# Antibody substitutions against a PqqD family protein

The target was a PqqD family protein from Bacillota: MTILNNHSHPVKKKDIVYQSMPPDTILLNLDNGFYYSTNEIGAEVWDCCDGRHSIIDIIKHISNQYNVSADEIKNDVLSFIVDMKKEGLLQIQNDEV

The starting antibody Fv, numbered sequentially along its heavy (HC) and light (LC) chains, was: VH: QVQLVQSGAEVKKPGSSVKVSCKASGGSLSNFTVSWVRQAPGQGLEWMGWIIPIRGITNYAQKFQGRVIITADESSNTAYMELNSLKSEDTAVYYCAKDDIRAEGPLLLILLEGLDIWGQGTMVTVSS VL: DIVLTQTPLSLPVSLGDQASISCRSSQSSLLGNASHIRHWYLQKPGQSPKLLIYKVSNRASGVPDRFSGSGSGTDFTLKISRVEAEDLGVYFCSQDGFLFVLTFGAGTKLELK

This is the structural model for those sequences.
Amino acid sequence: MTILNNHSHPVKKKDIVYQSMPPDTILLNLDNGFYYSTNEIGAEVWDCCDGRHSIIDIIKHISNQYNVSADEIKNDVLSFIVDMKKEGLLQIQNDEV
Amino acid sequence: QVQLVQSGAEVKKPGSSVKVSCKASGGSLSNFTVSWVRQAPGQGLEWMGWIIPIRGITNYAQKFQGRVIITADESSNTAYMELNSLKSEDTAVYYCAKDDIRAEGPLLLILLEGLDIWGQGTMVTVSS
Amino acid sequence: DIVLTQTPLSLPVSLGDQASISCRSSQSSLLGNASHIRHWYLQKPGQSPKLLIYKVSNRASGVPDRFSGSGSGTDFTLKISRVEAEDLGVYFCSQDGFLFVLTFGAGTKLELK
Repeated sequence: MTILNNHSHPVKKKDIVYQSMPPDTILLNLDNGFYYSTNEIGAEVWDCCDGRHSIIDIIKHISNQYNVSADEIKNDVLSFIVDMKKEGLLQIQNDEV
Repeated sequence: QVQLVQSGAEVKKPGSSVKVSCKASGGSLSNFTVSWVRQAPGQGLEWMGWIIPIRGITNYAQKFQGRVIITADESSNTAYMELNSLKSEDTAVYYCAKDDIRAEGPLLLILLEGLDIWGQGTMVTVSS
Repeated sequence: DIVLTQTPLSLPVSLGDQASISCRSSQSSLLGNASHIRHWYLQKPGQSPKLLIYKVSNRASGVPDRFSGSGSGTDFTLKISRVEAEDLGVYFCSQDGFLFVLTFGAGTKLELK
């Protein structure tokens, strides 16, 4: 089980279909058949989940994009990534070993 | 127990508009998607569109794009469907129906299981 | 655009018969194995539709176990093992497309011979 921390690198799972319906992004997990909606902030986080950005990188990106402090958003970004992983939408790249 | 109660029957002239209400009780609109589905006399079901009230996002069937407006008022716990430029072929029973949603934190909504609760229907008759 | 073709459109039965209603999608969901986004509704005379089976094979709350759903690919089926009088009415299949675009079949009327 991969431990989630600020240095973890989330990556989109391959069987997820998604499309922008501004301000939201709609996602479908082909494995479970559930649909999901996330707002424009969640959509920006989702776009960063390419395995090349750490969670701290994502928090910094969102902080700069929306001109809010990292402290104001970090818990929301972290909980979103945890929730997305729980729903099978993201996985964590095992890059600390 | 969630219930959806719709406004009463309407008789309209061609070219006019109708606005049907759908009031939820036993649950909050913020916990549902709401779809509108119509059924012409002796015909099948035709999906018109949906709204996610907590987010204000709508999607409309292509056939109705430009004529239908779906809204929600969370303070009155009521969804609305307005159909403009009415024609005789718009004569139908109009249903609202819900699908549950679940929020996972502030950023993620999970949409779950098909249209499980339906309103009683509103007959709209368009006649000259 | 997805078209759902139901067969038969009318199904006369005697009480106690088995009944089988088929629905075929004009395409598999563009989402591959998302066939489980397919549902069945029953509309009894003078009533609103009610959800009967969701995600191909799951019975909605309060639905008797004589109803079952199955299917894969473009085809899904509703079966009633022993038809009762309360089962009479019109059955609609549905499929949720991407962005929750709902499509309904034309309906199958289950009626007494």

All structures and binding effects here were computed, and only experiments could confirm them.

## HC E104D, HC L108F and LC I37L

The first mutant changed three residues. In CDR-H3, HC Glu104 formed a salt bridge with target Lys86, while HC Leu108 lay against target Tyr36, Phe80, Asp83 and Met84. In CDR-L1, LC Ile37 touched target Gly33. (From here on, residues without HC or LC belong to the target.)

The mutant ranked level with the parent, the best design so far, and was set aside. The salt bridge and hydrophobic packing disappeared, while HC Phe108 took over a backbone bond to Ser37 from HC Leu109. The rearranged loop may have compensated.

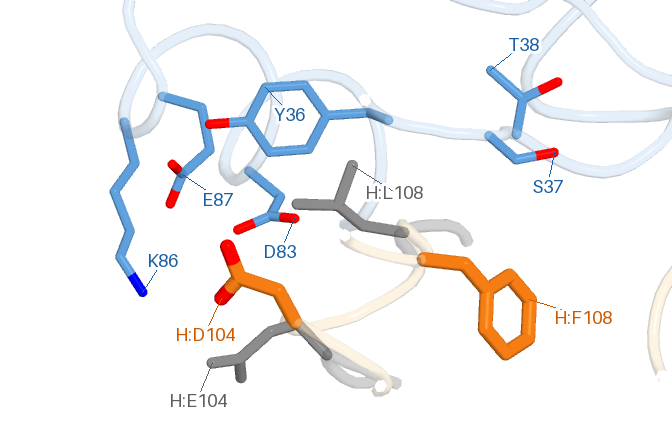
HC L108F and E104D near target Tyr36, Ser37 and Lys86, with old side chains gray, new ones orange and target residues blue. These views use one predicted model apiece and draw its polar contacts as dashes; the description keeps to bonds found in a majority of the models.

## HC R102K and HC I110L

HC Arg102 only grazed Glu87, whereas HC Ile110 rested on Tyr36 and Glu87. Changing both made no real difference in silico, so the parent stayed. HC Lys102 found no steady partner and HC Leu110 paired with the Tyr35 backbone, apparently an even trade.

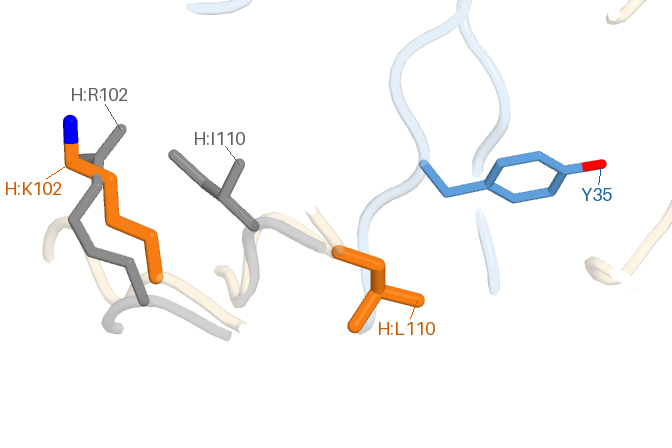
HC I110L and R102K, shown with target Tyr35.

## HC R55N and HC L111Y

HC Arg55, in CDR-H2, made a salt bridge with Asp24 and touched Asn39. HC Leu111 lay on Tyr35 and paired with its backbone.

The modelled interaction got much weaker, and both substitutions were dropped. HC Asn55 hydrogen-bonded to Asp24, but HC Tyr111 lost its hold and the pose shifted. Losing the charge pair, the strand pairing or both could have been responsible.

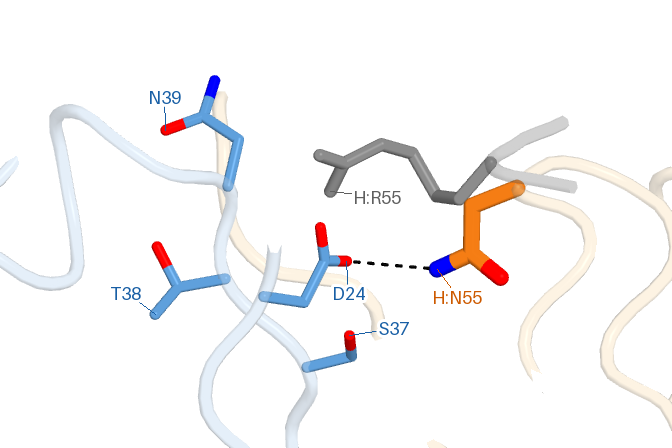
HC R55N near target Asp24 and Asn39.

## HC R55N and LC F100E

Next, R55N was combined with a change to LC Phe100, which sat on Ile26 and Tyr35 from CDR-L3. This mutant underperformed in silico and was discarded. HC Asn55 hydrogen-bonded to Asp24 and Ser37, while LC Glu100 made no lasting contact. A carboxylate was probably a poor replacement for a ring on that hydrophobic patch.

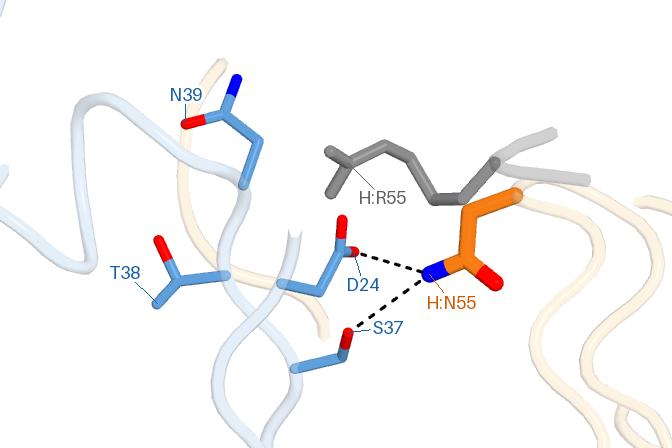
HC R55N beside target Asp24 and Ser37.

## HC I57L and HC L112I

These substitutions swapped isomers at HC Ile57, which touched Asp24, and HC Leu112, which touched Phe34. The mutant ranked better and became the parent. HC Leu57 also reached Met21 and Ile26, HC Ile112 kept Phe34, and HC Leu111 gained Tyr36. Closer packing was plausible, though neither substitution was tested alone.

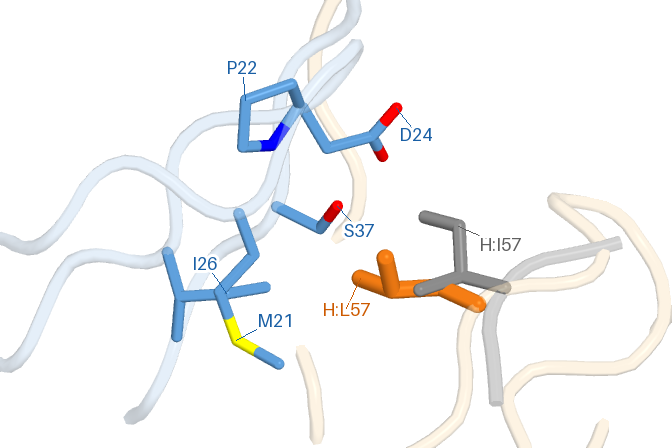
HC I57L near target Met21, Asp24 and Ile26.

## HC L57I, HC E113D and LC D96N

Here HC Leu57, lying on Met21, Asp24 and Ile26, reverted to isoleucine. HC Glu113 had no steady contact, and LC Asp96 leaned on Tyr35.

The combination was computed to be favorable and was carried forward. HC Asp113 and LC Ile37 now touched Tyr35, and LC Asn96 added a backbone hydrogen bond to it. HC Ile57 retained only Asp24, so the leucine's extra reach seemed dispensable and the gain probably arose around Tyr35.

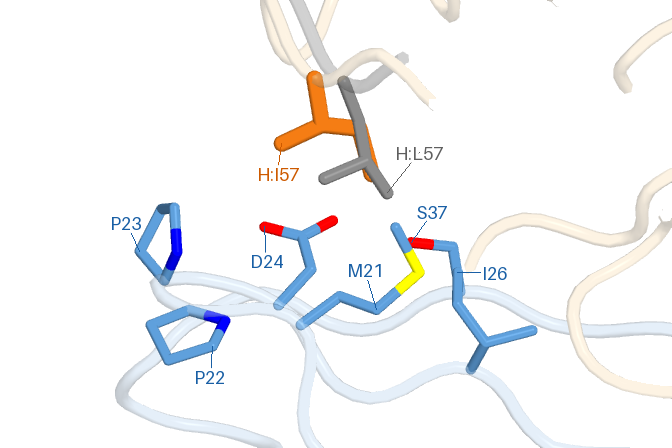
HC L57I near target Met21, Asp24 and Ile26.

## HC L107I and HC L109M

HC Leu107 nestled against Ile41 and Phe80, with a backbone hydrogen bond to Thr38. HC Leu109 paired with the Ser37 backbone.

Replacing them was expected to hurt badly, and the parent was kept. HC Ile107 moved to the patch HC Leu108 had occupied, and HC Met109 to Phe34 and Tyr36. Both backbone bonds vanished, suggesting that the loop had slipped along the target strand.

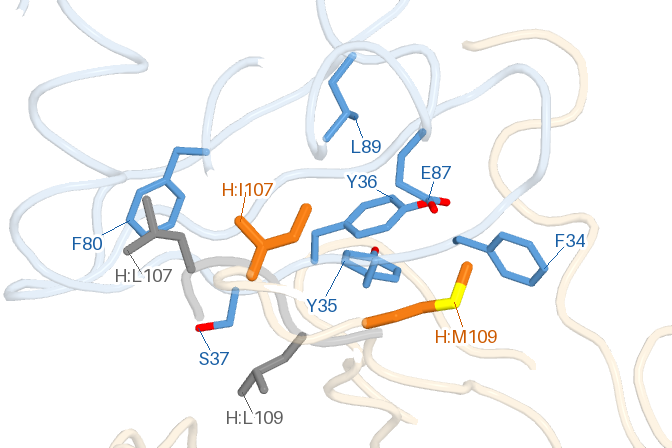
HC L107I and L109M near target Phe34, Tyr36, Ser37 and Phe80.

## HC L107H, HC D113G and LC N96S

This mutant again changed HC Leu107, by Ile41 and Phe80, along with HC Asp113 and LC Asn96, both on Tyr35. It ranked worse and went no further.

HC His107 gained hydrogen bonds to Asn39 and Asp76, LC Ser96 preserved its predecessor's contacts, and HC Gly113 hardly reached Tyr35. Thinner packing there, or the cost of burying histidine, may have outweighed the new bonds.

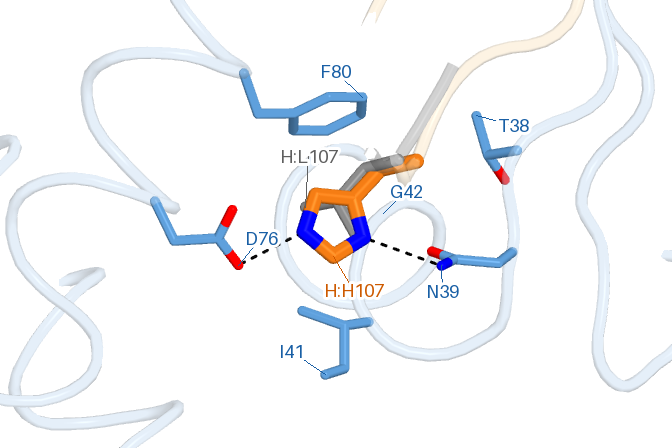
HC L107H among target Asn39, Ile41, Asp76 and Phe80.

## HC I110V, HC L111R and LC L30E

HC Ile110 touched Tyr36, HC Leu111 held Tyr35 and Tyr36, and LC Leu30 brushed target Leu30. The mutant underperformed by a wide margin in silico and was dropped.

Neither new charged residue found a partner, and HC Val110 took over the Tyr35 backbone pairing. Arginine probably fitted the aromatic surface poorly, displacing the loop.

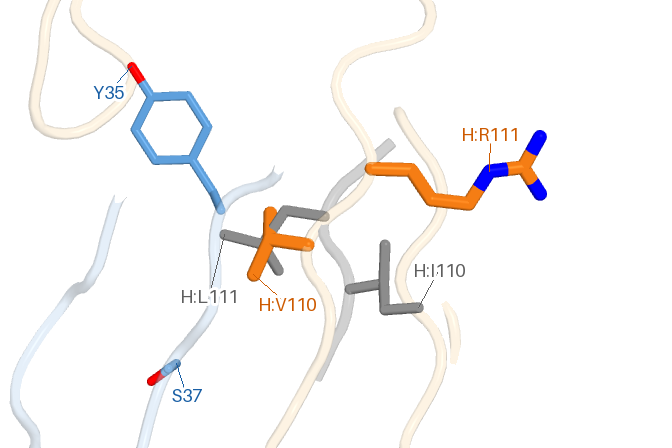
HC I110V and L111R near target Tyr35 and Ser37.

## LC L99Y and LC F100W

LC Leu99 fitted among Gln19, Met21 and Ile26, and LC Phe100 rested on Tyr35. With both enlarged, the modelled interaction got weaker, so the parent remained.

LC Trp100 spread onto Ile26, Leu27 and Leu28, but LC Tyr99 only skimmed Gln19. The larger rings may have crowded out the leucine's snug packing.

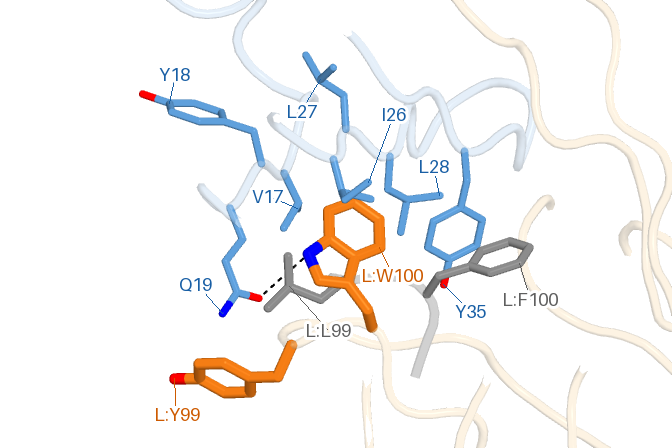
LC F100W and L99Y near target Gln19, Ile26, Leu28 and Tyr35.

## HC L111W and LC F98M

HC Leu111 gripped Tyr35 and Tyr36, while LC Phe98 covered Val17, Tyr18 and Gln19. The computed ranking was essentially unchanged, and the mutant was not adopted.

HC Trp111 kept the Tyr35 backbone pairing and reached Ile26 and Ser37, while LC Met98 retained only Val17. Bulk alone therefore seemed unlikely to explain the earlier displacement of tyrosine and arginine at HC 111.

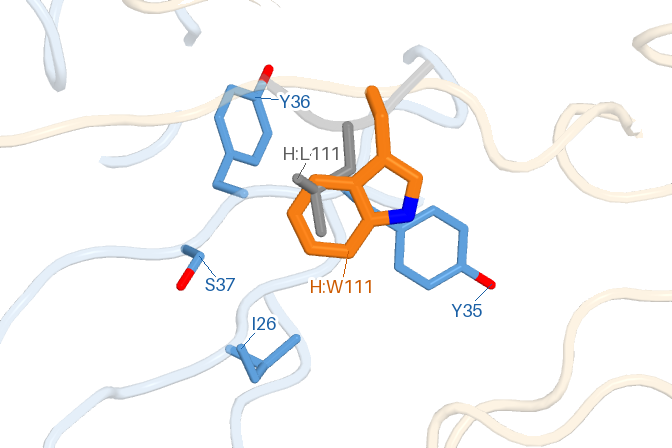
HC L111W against target Ile26, Tyr35, Tyr36 and Ser37.

## HC L109F, HC L111S and LC A34D

HC Leu109 and HC Leu111 paired with the backbones of Ser37 and Tyr35, and LC Ala34 grazed target Leu30. The substitutions were computed to be unfavorable and were discarded.

The pose shifted, HC Phe109 moved to Phe34 and Tyr36, and neither HC Ser111 nor LC Asp34 held a contact. Broken strand pairing was the likely cost.

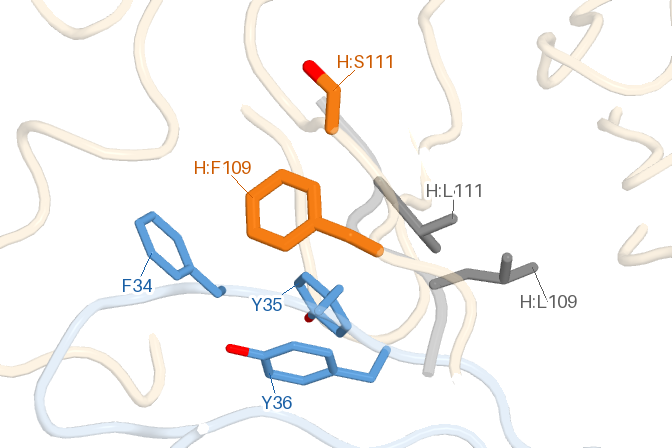
HC L109F and L111S near target Phe34, Tyr35 and Tyr36.

## HC E104D, LC L30F and LC L99S

HC Glu104 bridged to Lys86, LC Leu30 brushed target Leu30, and LC Leu99 contacted Gln19, Met21 and Ile26. This mutant ranked far worse and was dropped.

HC Asp104 lost the salt bridge yet stayed near the like-charged Asp83 and Glu87. LC Phe30 had no stable contact, and LC Ser99 had little. Since E104D had earlier appeared in a neutral mutant, lost packing at LC 99 probably contributed.

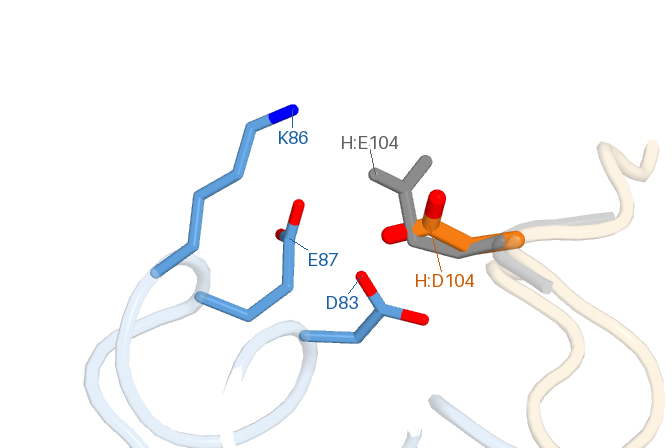
HC E104D near target Asp83, Lys86 and Glu87.

## HC L107R, HC L109R and LC L31G

HC Leu107 sat against Ile41 and Phe80, HC Leu109 against Ser37, and LC Leu31 just reached Leu28. Together the substitutions were expected to hurt severely, and none was kept.

The complex could not be modelled reliably, leaving no contacts to interpret. Charges on the hydrophobic loop were a plausible cause.

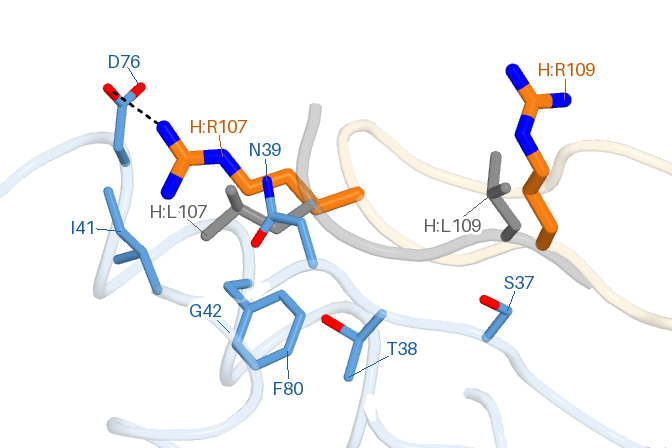
HC L107R and L109R, shown with target Ser37, Ile41 and Phe80.

## LC I37S and LC F98N

LC Ile37 touched Gly33 and Tyr35, and LC Phe98 lay across Val17, Tyr18 and Gln19. With both made polar, the mutant outperformed the parent in silico and replaced it.

LC Ser37 hydrogen-bonded to the Gly33 backbone while still touching Tyr35, whereas LC Asn98 scarcely reached Val17. The new bond may have helped, and the ring appeared unnecessary.

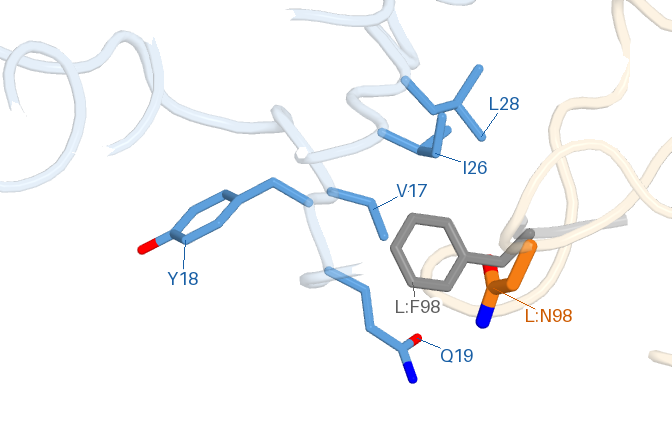
LC F98N near target Val17, Tyr18 and Gln19.

## HC L111E and LC G97L

HC Leu111 and LC Gly97 both made backbone hydrogen bonds to Tyr35. Changing them left the modelled interaction far weaker, and the parent stood.

The pose moved, HC Glu111 only brushed Phe34, and LC Leu97 lost contact. Either a charge on the aromatic surface or bulk in place of glycine could have disrupted the fit.

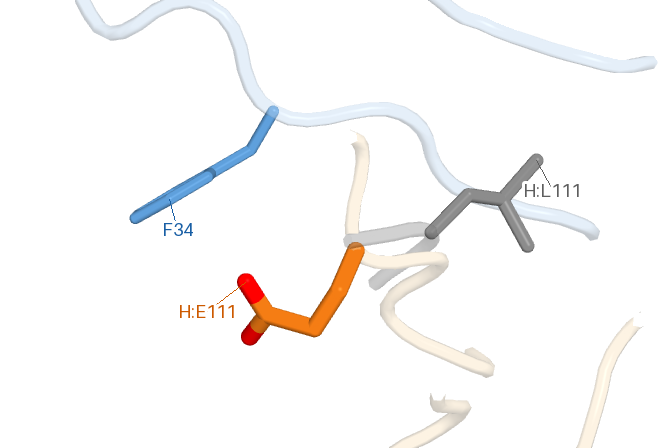
HC L111E near target Phe34.

## HC G105E and LC L30I

HC Gly105 lightly touched Asp83, as LC Leu30 did target Leu30. This pair was computed to be strongly unfavorable and was left behind.

HC Glu105 hydrogen-bonded to Ser79 but pressed against Asp83, while LC Ile30 made no steady contact. Charge repulsion, or the loss of glycine's flexibility, probably outweighed the added bond.

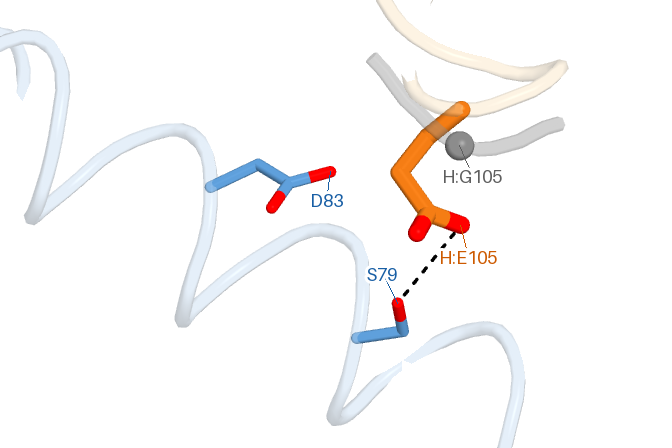
HC G105E beside target Ser79 and Asp83.

## HC L109Q and LC L99Y

HC Leu109 lay on Ser37, and LC Leu99 on Gln19, Met21 and Ile26. The mutant ranked worse, so the parent was retained.

HC Gln109 preserved the backbone bond but lost the packing, and LC Tyr99 touched only Gln19. Reduced hydrophobic contact at either site could have accounted for the decline.

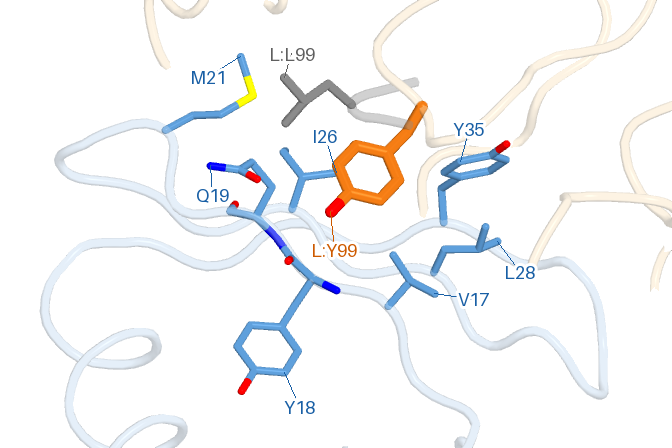
LC L99Y near target Gln19, Met21 and Ile26.

## HC L112I, HC E113D, LC I37S, LC D96N and LC F98N

The best design carried these substitutions, ranked far better than the start and had a confidently predicted interface.

Its sequence was: VH: QVQLVQSGAEVKKPGSSVKVSCKASGGSLSNFTVSWVRQAPGQGLEWMGWIIPIRGITNYAQKFQGRVIITADESSNTAYMELNSLKSEDTAVYYCAKDDIRAEGPLLLILIDGLDIWGQGTMVTVSS VL: DIVLTQTPLSLPVSLGDQASISCRSSQSSLLGNASHSRHWYLQKPGQSPKLLIYKVSNRASGVPDRFSGSGSGTDFTLKISRVEAEDLGVYFCSQNGNLFVLTFGAGTKLELK

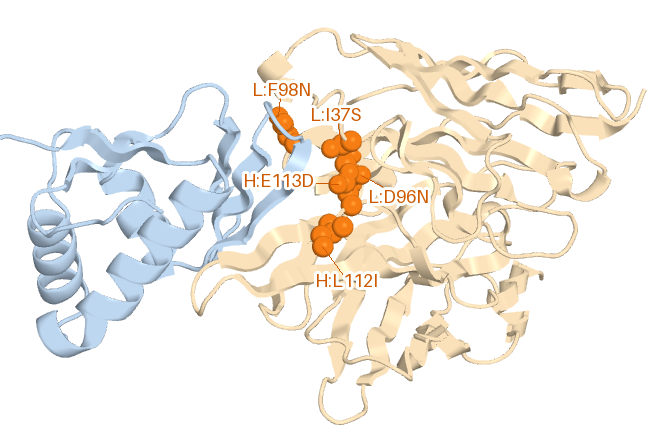
The final complex, with the target pale blue, the binder pale orange and side chains differing from the start as orange spheres.

The predictions favored a hydrophobic CDR-H3 paired with the target strand from Tyr35 to Thr38. That meant leucines at HC 107 and 108 against Ile41, Phe80 and Met84, and at HC 109 and 111 against Ser37 and Tyr35, with tryptophan tolerated at HC 111. Around Gly33 and Tyr35, they favored small or polar residues: HC Asp113, LC Ser37, LC Asn96 and LC Gly97. LC Leu99 suited Met21 and Ile26, LC Phe100 suited Tyr35, and HC Arg55 complemented Asp24.

The models argued against charged or polar replacements for those leucines, an extra acid beside Asp83, and changes that pulled the loop off the strand. Because substitutions always came in groups, each single-position preference remained an inference.